# Tuning an antibody interface against Gar1

The starting design is an antibody Fv modelled against Gar1, a component of the H/ACA RNA-protein complex, from the Asgard group of archaea. The target sequence may represent just one domain. All structures and binding changes here are computational predictions, not observations.

Target: MERERIKKLGAVEYFTDLGHAIVHDPPKLPKIGSNVVTERMEHIGKIADIFGPVKSPYVSIRIKPQYKETIEVDTTLYVIDRKPPNVRQRKKSYSHKYSKAIKK

Starting design: VH: EVKLVESGGDLVKPGGSLKLSCAASGFTFDDYNMSWVRQTPDKRLEWVATITFVLNKKYYPDSVKGRFTISRDNAKNTLYLQIDSLKSEDTAIYFCARDIFFEGEDYWGQGTSVTVSS VL: DIVMTQSPATLSVTPGDRVSLSCRASQTVAKLLHWYQQKSHESPRLLIKFADQLESGIPSRFSGSGSGSDFTLSINSVEPEDVGVYYCQNTRDLPFTFGGGTKLEIK

Residues are numbered sequentially along each chain, not by an antibody numbering scheme.

Heavy-chain Phe101, in CDR-H3, lies against target Val37, Met41, Glu42, His43, Ile80 and Arg82, while heavy-chain Phe53 and Val54 add nonpolar contacts nearby. Salt bridges join heavy-chain Asp31, Lys57 and Glu103 to target Arg5, Glu39 and Lys64, respectively. The light chain covers the target helix that runs through Gln66 and Thr70, and both chains meet target Arg40.

Each mutant is made from the running best, initially this design, and compared with it.

## Mutant 1: heavy-chain Tyr59Phe, light-chain Leu32Phe

Heavy-chain Tyr59, in CDR-H2, rests against target Arg40, and light-chain Leu32, in CDR-L1, against target Tyr67. With both changed to phenylalanine, predicted affinity is much lower than that of the running best.

No reliable binding pose emerges, so there are no new contacts to inspect. The lost hydroxyl may matter, or a rigid ring may fit poorly beside the target helix.

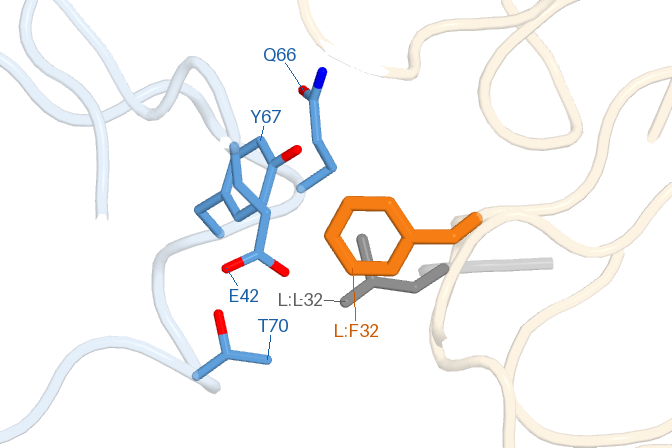
Light-chain Leu32Phe near target Gln66, Tyr67 and Thr70, with the old side chain gray, the new one orange and target residues blue. Dashes in these pictures mark polar contacts in a single prediction; the discussion ignores those that don't recur across predictions.

## Mutant 2: heavy-chain Phe27Leu, light-chain Arg92Gly

Heavy-chain Phe27, in CDR-H1, has no consistent target contact. Light-chain Arg92, in CDR-L3, touches target Thr70 and makes a backbone hydrogen bond to target Arg40. The substitutions to leucine and glycine are predicted to undermine the interaction severely.

The complex cannot be modelled with confidence. Glycine removes the side chain and frees the backbone, which could loosen the loop that holds target Arg40.

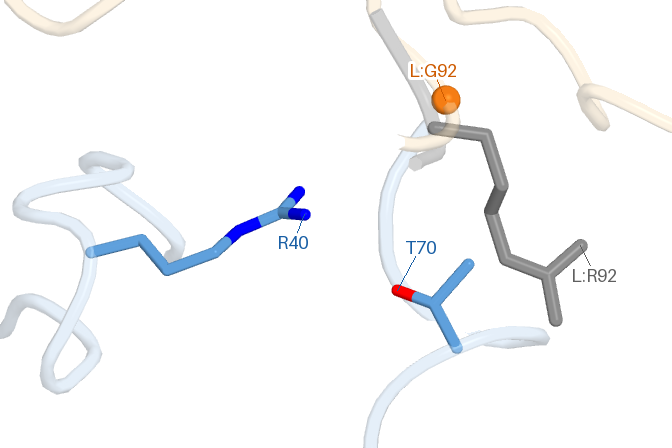
Light-chain Arg92Gly with target Arg40 and Thr70.

## Mutant 3: heavy-chain Asn33Tyr, light-chain Phe96Leu

Heavy-chain Asn33 only grazes target Met41, while light-chain Phe96 lies against target Arg40. The model suggests that tyrosine and leucine, respectively, leave affinity far lower than before.

The pose is again unresolved. Tyrosine may crowd target Met41, and leucine lacks the aromatic face that can support an arginine.

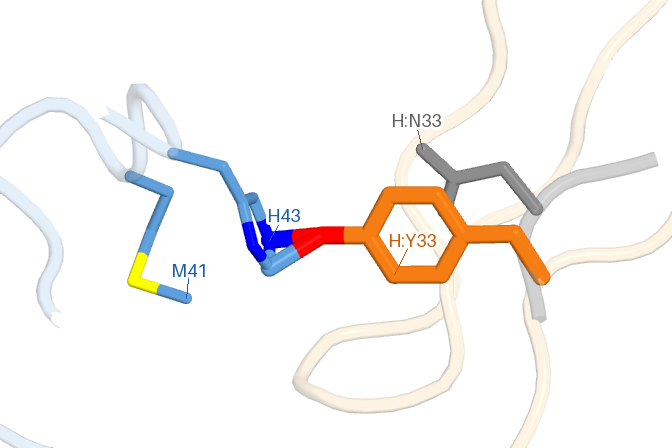
Heavy-chain Asn33Tyr beside target Met41 and His43.

## Mutant 4: heavy-chain Phe101Tyr, light-chain Arg92Trp

These substitutions add a hydroxyl to the ring covering target Val37, Met41 and Ile80, and replace the arginine beside target Arg40 and Thr70 with a bulky indole. The mutant's computed affinity falls well below that of the running best.

No dependable pose is found. Burying a hydroxyl among nonpolar groups can be costly, but light-chain position 92 also changes in Mutant 2 and could be responsible.

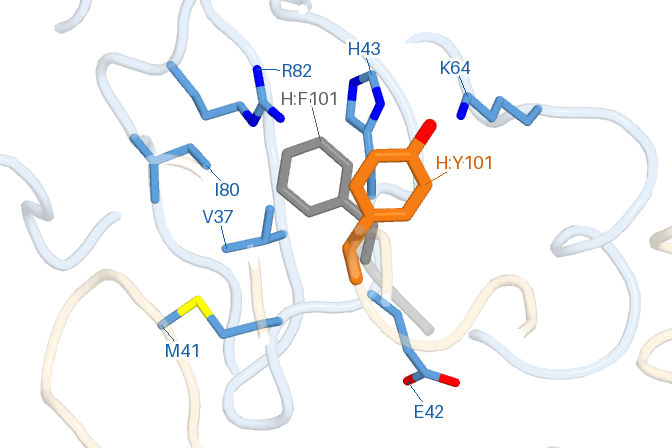
Heavy-chain Phe101Tyr laid onto the earlier pose, among target Val37, Met41, His43 and Ile80.

## Mutant 5: light-chain Phe50Trp and Phe96Trp

Light-chain Phe50, in CDR-L2, contacts target Gln66 and Tyr67, and light-chain Phe96 supports target Arg40. With both rings enlarged to tryptophan, the modelled interaction is greatly weakened.

The model settles on no clear arrangement. Aromatic character alone is evidently insufficient, perhaps because one or both sites fit the shape of phenylalanine closely. The starting design remains the running best.

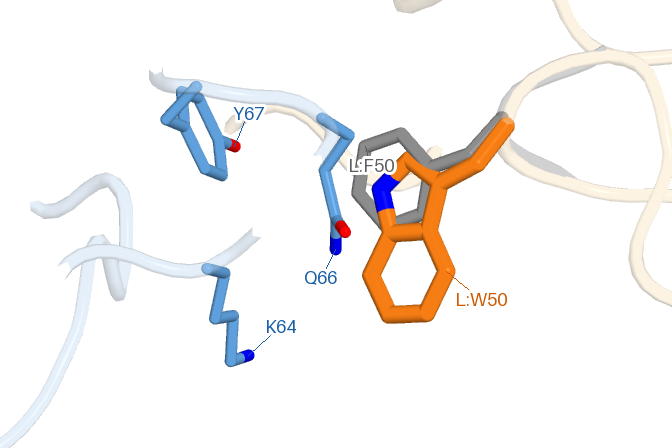
Light-chain Phe50Trp laid onto the earlier pose, near target Lys64, Gln66 and Tyr67.

## Mutant 6: heavy-chain Arg98Phe and Ile100Pro

Both positions belong to CDR-H3. Arg98 makes no regular target contact, and Ile100 touches target Arg82. The model suggests that phenylalanine and proline here leave affinity higher than before, and both are carried forward.

Neither new residue holds the target steadily, but the pose shifts. Heavy-chain Val2 reaches target Val87, and light-chain Gln37 hydrogen-bonds to target Tyr94, while heavy-chain Phe101 leaves target Val37. The benefit is probably indirect, perhaps through a reshaped CDR-H3.

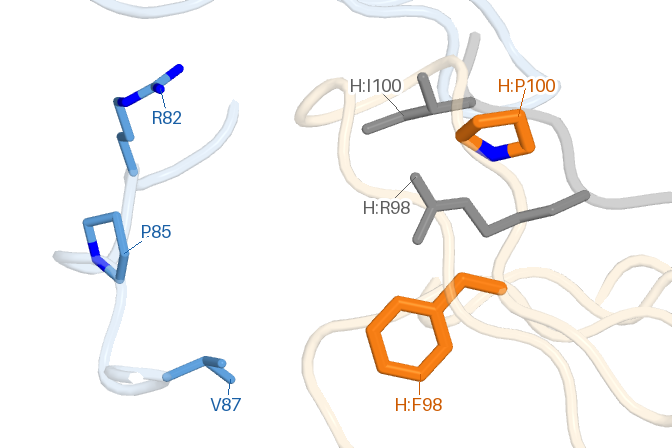
Heavy-chain Ile100Pro and Arg98Phe with target Arg82, Pro85 and Val87.

## Mutant 7: heavy-chain Phe53Tyr, light-chain Phe50Thr

Heavy-chain Phe53, in CDR-H2, now contacts target Arg5, Met41 and Ile80, and light-chain Phe50 still spans target Gln66 and Tyr67. For the tyrosine and threonine variant, predicted affinity is lower than that of the running best.

In a shifted pose, the tyrosine keeps target Met41 but exchanges Arg5 and Ile80 for Arg3 and Ile6. The threonine reaches only target Gln66. Losing ring contacts with target Ile80 and Tyr67 plausibly contributes.

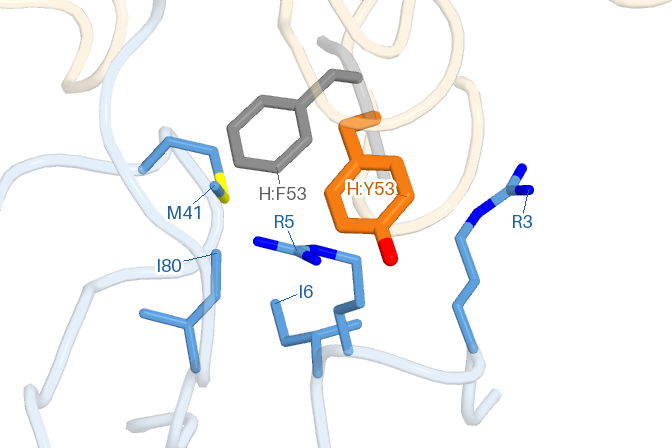
Heavy-chain Phe53Tyr with target Arg3, Arg5, Ile6, Met41 and Ile80.

## Mutant 8: heavy-chain Glu103Gln, light-chain Lys31His

In the running best, heavy-chain Glu103 no longer has a stable target partner, and light-chain Lys31 touches target Gln66. Changing them to glutamine and histidine undermines the predicted interaction.

The glutamine brushes target Pro85 and Asn86, and the histidine retains target Gln66. The pose moves, bringing CDR-H1 onto target Pro85 but breaking contacts of heavy-chain Val2 with target Val87 and light-chain Lys39 with target Tyr94. The local contacts do not explain the decline.

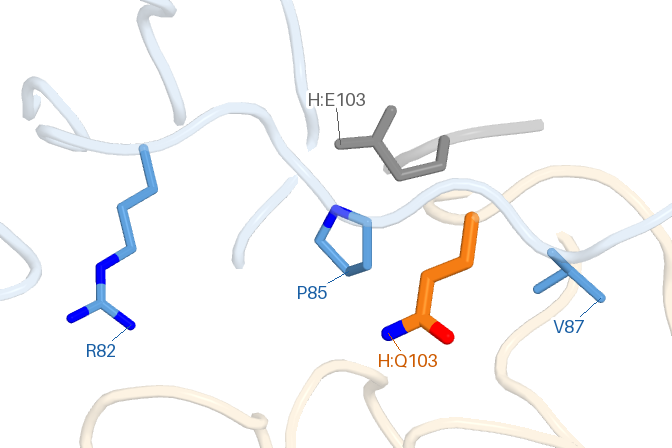
Heavy-chain Glu103Gln near target Arg82, Pro85 and Val87.

## Mutant 9: heavy-chain Phe27Ser and Phe102Trp

Phe27 now touches target Val87, and Phe102, in CDR-H3, covers target Val37, His43 and Ile80. According to the model, serine and tryptophan leave affinity higher than before. This mutant becomes the running best.

The serine gives up its contact. The tryptophan keeps all its predecessor's partners, adds target Asn35 and Arg82, and hydrogen-bonds to target His43 and, through a backbone bond, to Arg82. An indole offers both a broad surface and a hydrogen-bond donor, so it is the likelier source of the gain, although it is not tested alone.

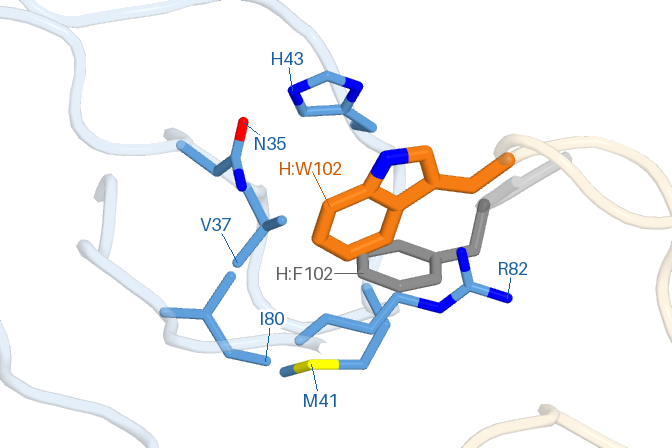
Heavy-chain Phe102Trp among target Asn35, Val37, His43, Ile80 and Arg82.

## Mutant 10: heavy-chain Asp30Gly, light-chain Phe50Ser

Heavy-chain Asp30 makes only glancing contact with target Arg5, while light-chain Phe50 lies across target Gln66 and Tyr67. With glycine and serine in their places, computed affinity is far below that of the running best.

The glycine makes no lasting contact, and the serine, like threonine earlier, misses target Tyr67. Heavy-chain Trp102 also loses its hydrogen bonds to target His43 and Arg82, suggesting that the disturbance spreads across the interface.

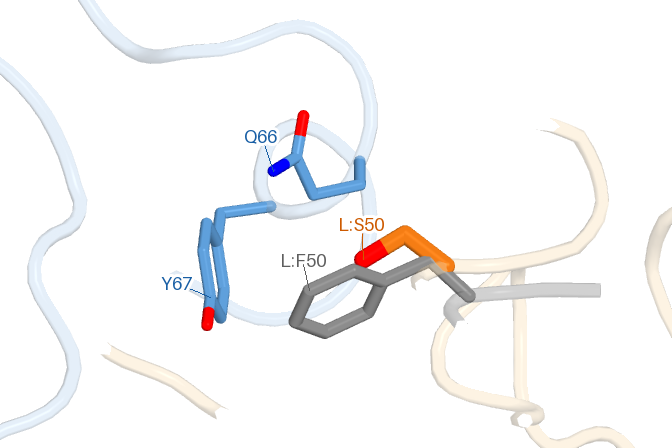
Light-chain Phe50Ser with target Gln66 and Tyr67.

## Mutant 11: heavy-chain Phe53Gln and Asp106Tyr

Phe53 contacts target Arg5, Met41, Ile80 and Arg82, whereas Asp106, in CDR-H3, has no steady partner. Introducing glutamine and tyrosine is expected to weaken the interaction sharply.

The glutamine retains only target Met41, and the tyrosine finds no partner. As the pose shifts, heavy-chain Trp102 leaves target Val37 and Ile80, and heavy-chain Phe101 moves onto target Val37, Met41 and His43. A flexible, polar amide seems a poor replacement for the ring on this partly nonpolar surface.

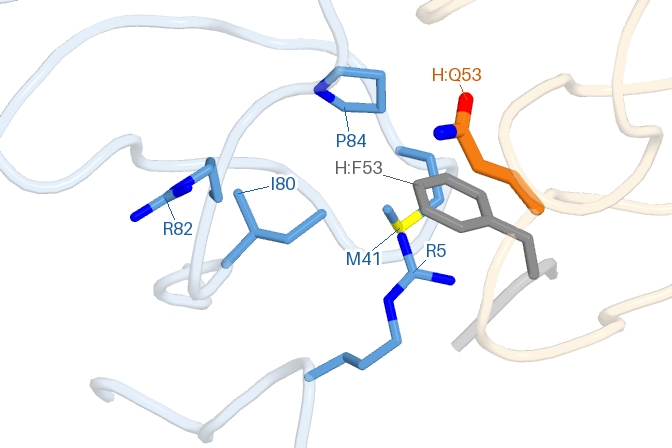
Heavy-chain Phe53Gln with target Arg5, Met41, Ile80 and Arg82.

## Mutant 12: heavy-chain Phe53Tyr and Asn56Asp

The ring beside target Arg5, Met41, Ile80 and Arg82 gains a hydroxyl, and Asn56, which does not engage the target, gains a negative charge. The model suggests that this leaves affinity lower than before.

The tyrosine keeps target Arg5 and Ile80 but loses Met41 and Arg82, while the aspartate remains unengaged. Heavy-chain Thr52 also parts from target Arg40. The hydroxyl may prevent the ring from seating fully, though an effect of the new charge cannot be excluded.

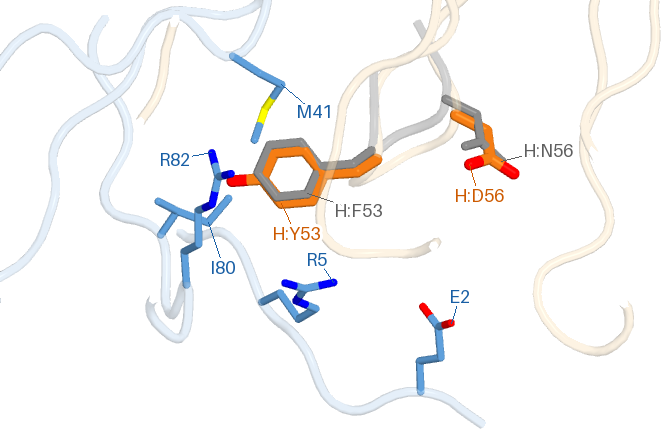
Heavy-chain Phe53Tyr and Asn56Asp with target Arg5, Met41, Ile80 and Arg82.

## Mutant 13: heavy-chain Phe53Tyr and Trp102Ile

Phe53 and Trp102 both contact target Ile80 and Arg82, and Trp102 also hydrogen-bonds to target His43. For the variant with tyrosine and isoleucine, predicted affinity is much lower than that of the running best.

The pose shifts, the tyrosine holds only target Arg5 and Met41, and the isoleucine just skims Met41. Isoleucine is hydrophobic but lacks the reach and hydrogen-bond donor of tryptophan, which probably compounds the cost of altering Phe53.

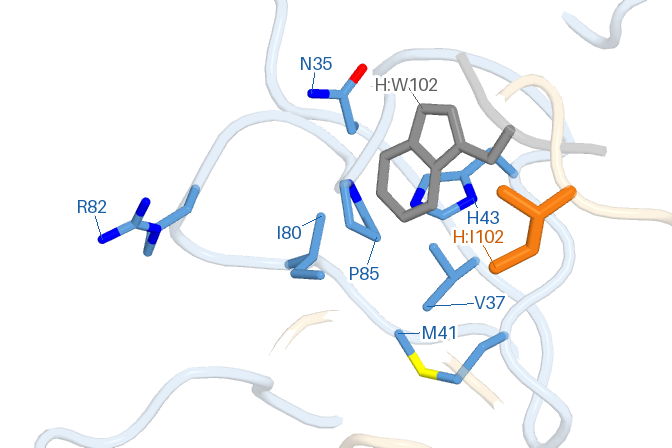
Heavy-chain Trp102Ile near target Val37, Met41, His43, Ile80 and Arg82.

## Mutant 14: heavy-chain Phe53Pro and Trp102Gly

The same two rings over target Ile80 and Arg82 are replaced, this time by proline and glycine. These substitutions undermine the modelled interaction.

The proline contacts only target Met41, and the glycine scarcely reaches target His43, consistent with a loss of packing. In the shifted pose, heavy-chain Tyr59 hydrogen-bonds to target Glu39 as heavy-chain Lys57 loses its salt bridge there. The contacts do not clearly show why the decline is smaller than in Mutant 13.

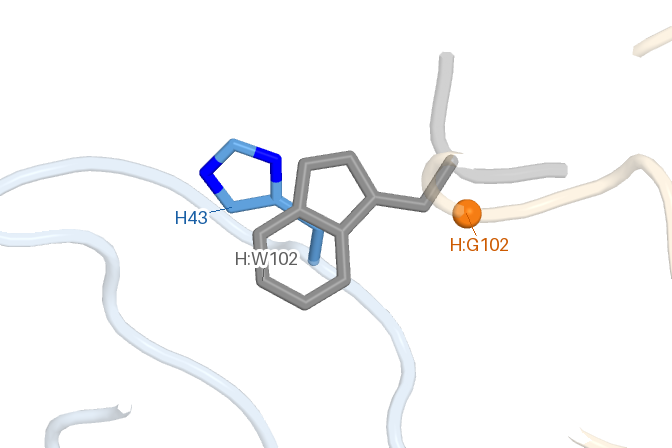
Heavy-chain Trp102Gly near target His43, with the old binder laid onto the new pose.

## Mutant 15: heavy-chain Thr28Ile and Thr52Lys

Thr28, in CDR-H1, lightly touches target Pro85 and Asn86. Thr52, in CDR-H2, sits against target Arg40 and Met41. The model suggests that isoleucine and lysine leave affinity lower than before.

The antibody adopts a different pose, with the lysine forming a salt bridge to target Asp49 and the isoleucine making no steady contact. A long, positive side chain probably fits badly beside target Arg40. A new salt bridge need not compensate for a rearranged interface.

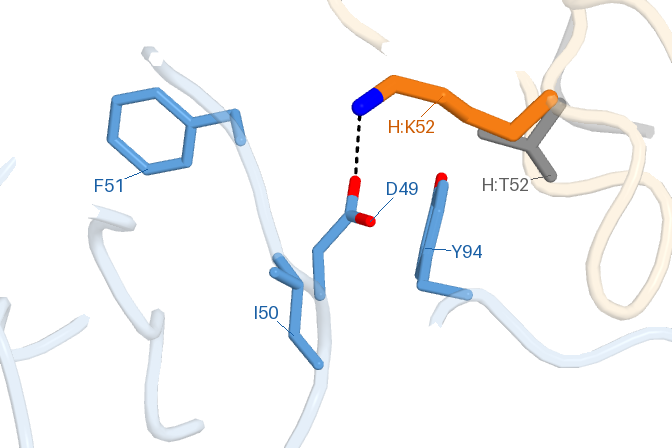
Heavy-chain Thr52Lys near target Asp49, with the old binder laid onto the new pose.

## Mutant 16: light-chain Leu32Arg and Phe50His

Leu32 contacts target Tyr67 and Thr70, and Phe50 contacts target Gln66 and Tyr67. With arginine and histidine here, computed affinity drops far below that of the running best.

No trustworthy pose is obtained. Both substitutions make the surface facing target Tyr67 more polar. Together with the earlier mutants, this suggests that the helix prefers nonpolar partners of a particular size.

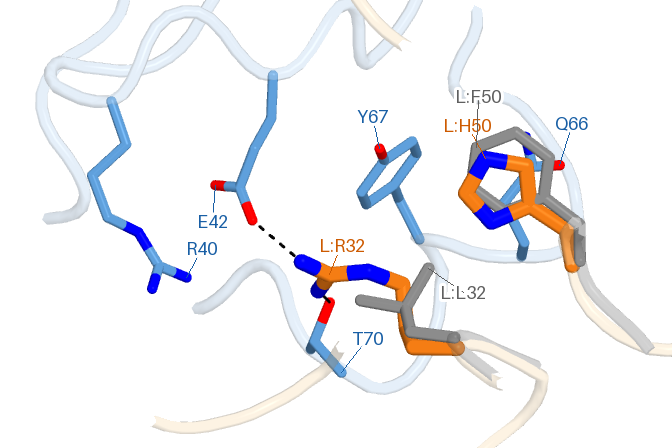
Light-chain Leu32Arg and Phe50His with target Gln66, Tyr67 and Thr70.

## Mutant 17: heavy-chain Phe98Arg and Pro100Tyr

Neither Phe98 nor Pro100 contacts the target consistently. Restoring the original arginine at 98 and placing tyrosine at 100 reinforces the predicted interaction, and both substitutions are kept.

The pose shifts. The tyrosine lies along target Pro84, Pro85 and Asn86, hydrogen-bonding to target Lys83 and the backbone of Pro84 and Asn86. The arginine hydrogen-bonds to target Asn86 and the backbone of Val87, despite a like charge nearby on target Arg88. Aromatic rings pack well against prolines, and the pair probably secures this loop together, though their contributions cannot be separated.

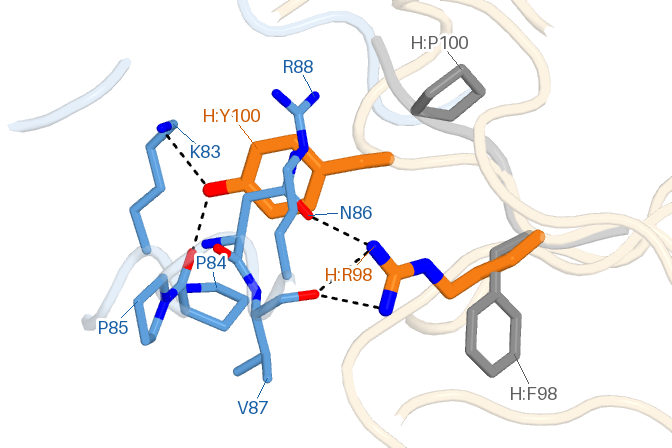
Heavy-chain Pro100Tyr and Phe98Arg beside target Lys83 through Arg88, with the old binder laid onto the new pose.

## The resulting design

Mutant 17 is the best overall, with a confidently modelled interface and far higher predicted affinity than the starting design. Its net substitutions are heavy-chain Phe27Ser, Ile100Tyr and Phe102Trp.

Final design: VH: EVKLVESGGDLVKPGGSLKLSCAASGSTFDDYNMSWVRQTPDKRLEWVATITFVLNKKYYPDSVKGRFTISRDNAKNTLYLQIDSLKSEDTAIYFCARDYFWEGEDYWGQGTSVTVSS VL: DIVMTQSPATLSVTPGDRVSLSCRASQTVAKLLHWYQQKSHESPRLLIKFADQLESGIPSRFSGSGSGSDFTLSINSVEPEDVGVYYCQNTRDLPFTFGGGTKLEIK

Its contacts differ from those of the intermediates. Heavy-chain Phe101 again covers target Val37, His43 and Ile80, while heavy-chain Trp102 now lies against target Arg40 and Glu42 and hydrogen-bonds to the Arg40 backbone.

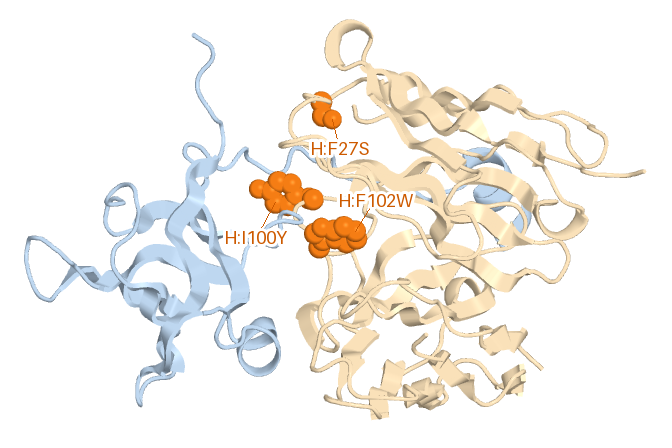
The final complex, with the target pale blue, the binder pale orange and side chains that differ from the start as orange spheres.

## What Gar1 asks of a binder

The predictions favor aromatic coverage of the target surface around Val37, Met41, His43 and Ile80, supplied by heavy-chain Phe53 and Phe101. They favor a large aromatic residue at heavy-chain 102, which joins heavy-chain Tyr59 and light-chain Phe96 around target Arg40. For the target loop from Lys83 to Val87, they favor a ring and hydrogen-bonding groups, as in heavy-chain Tyr100 and Arg98. At the helix bearing target Tyr67, the preferred partners are nonpolar light-chain Leu32 and Phe50.

Complementary charges complete the modelled interface. Heavy-chain Asp31, Lys57 and Glu103 pair with target Arg5, Glu39 and Lys64, and heavy-chain Asp106 and light-chain Glu55 both pair with target Arg88.

The predictions disfavor replacing heavy-chain Phe53 or light-chain Phe50, even with another aromatic residue. They also argue against small or aliphatic residues at heavy-chain 102, lysine at heavy-chain 52, and changes to light-chain Leu32, Arg92 or Phe96. Because every mutant carries paired substitutions, these preferences are inferences, best supported where different pairings point the same way.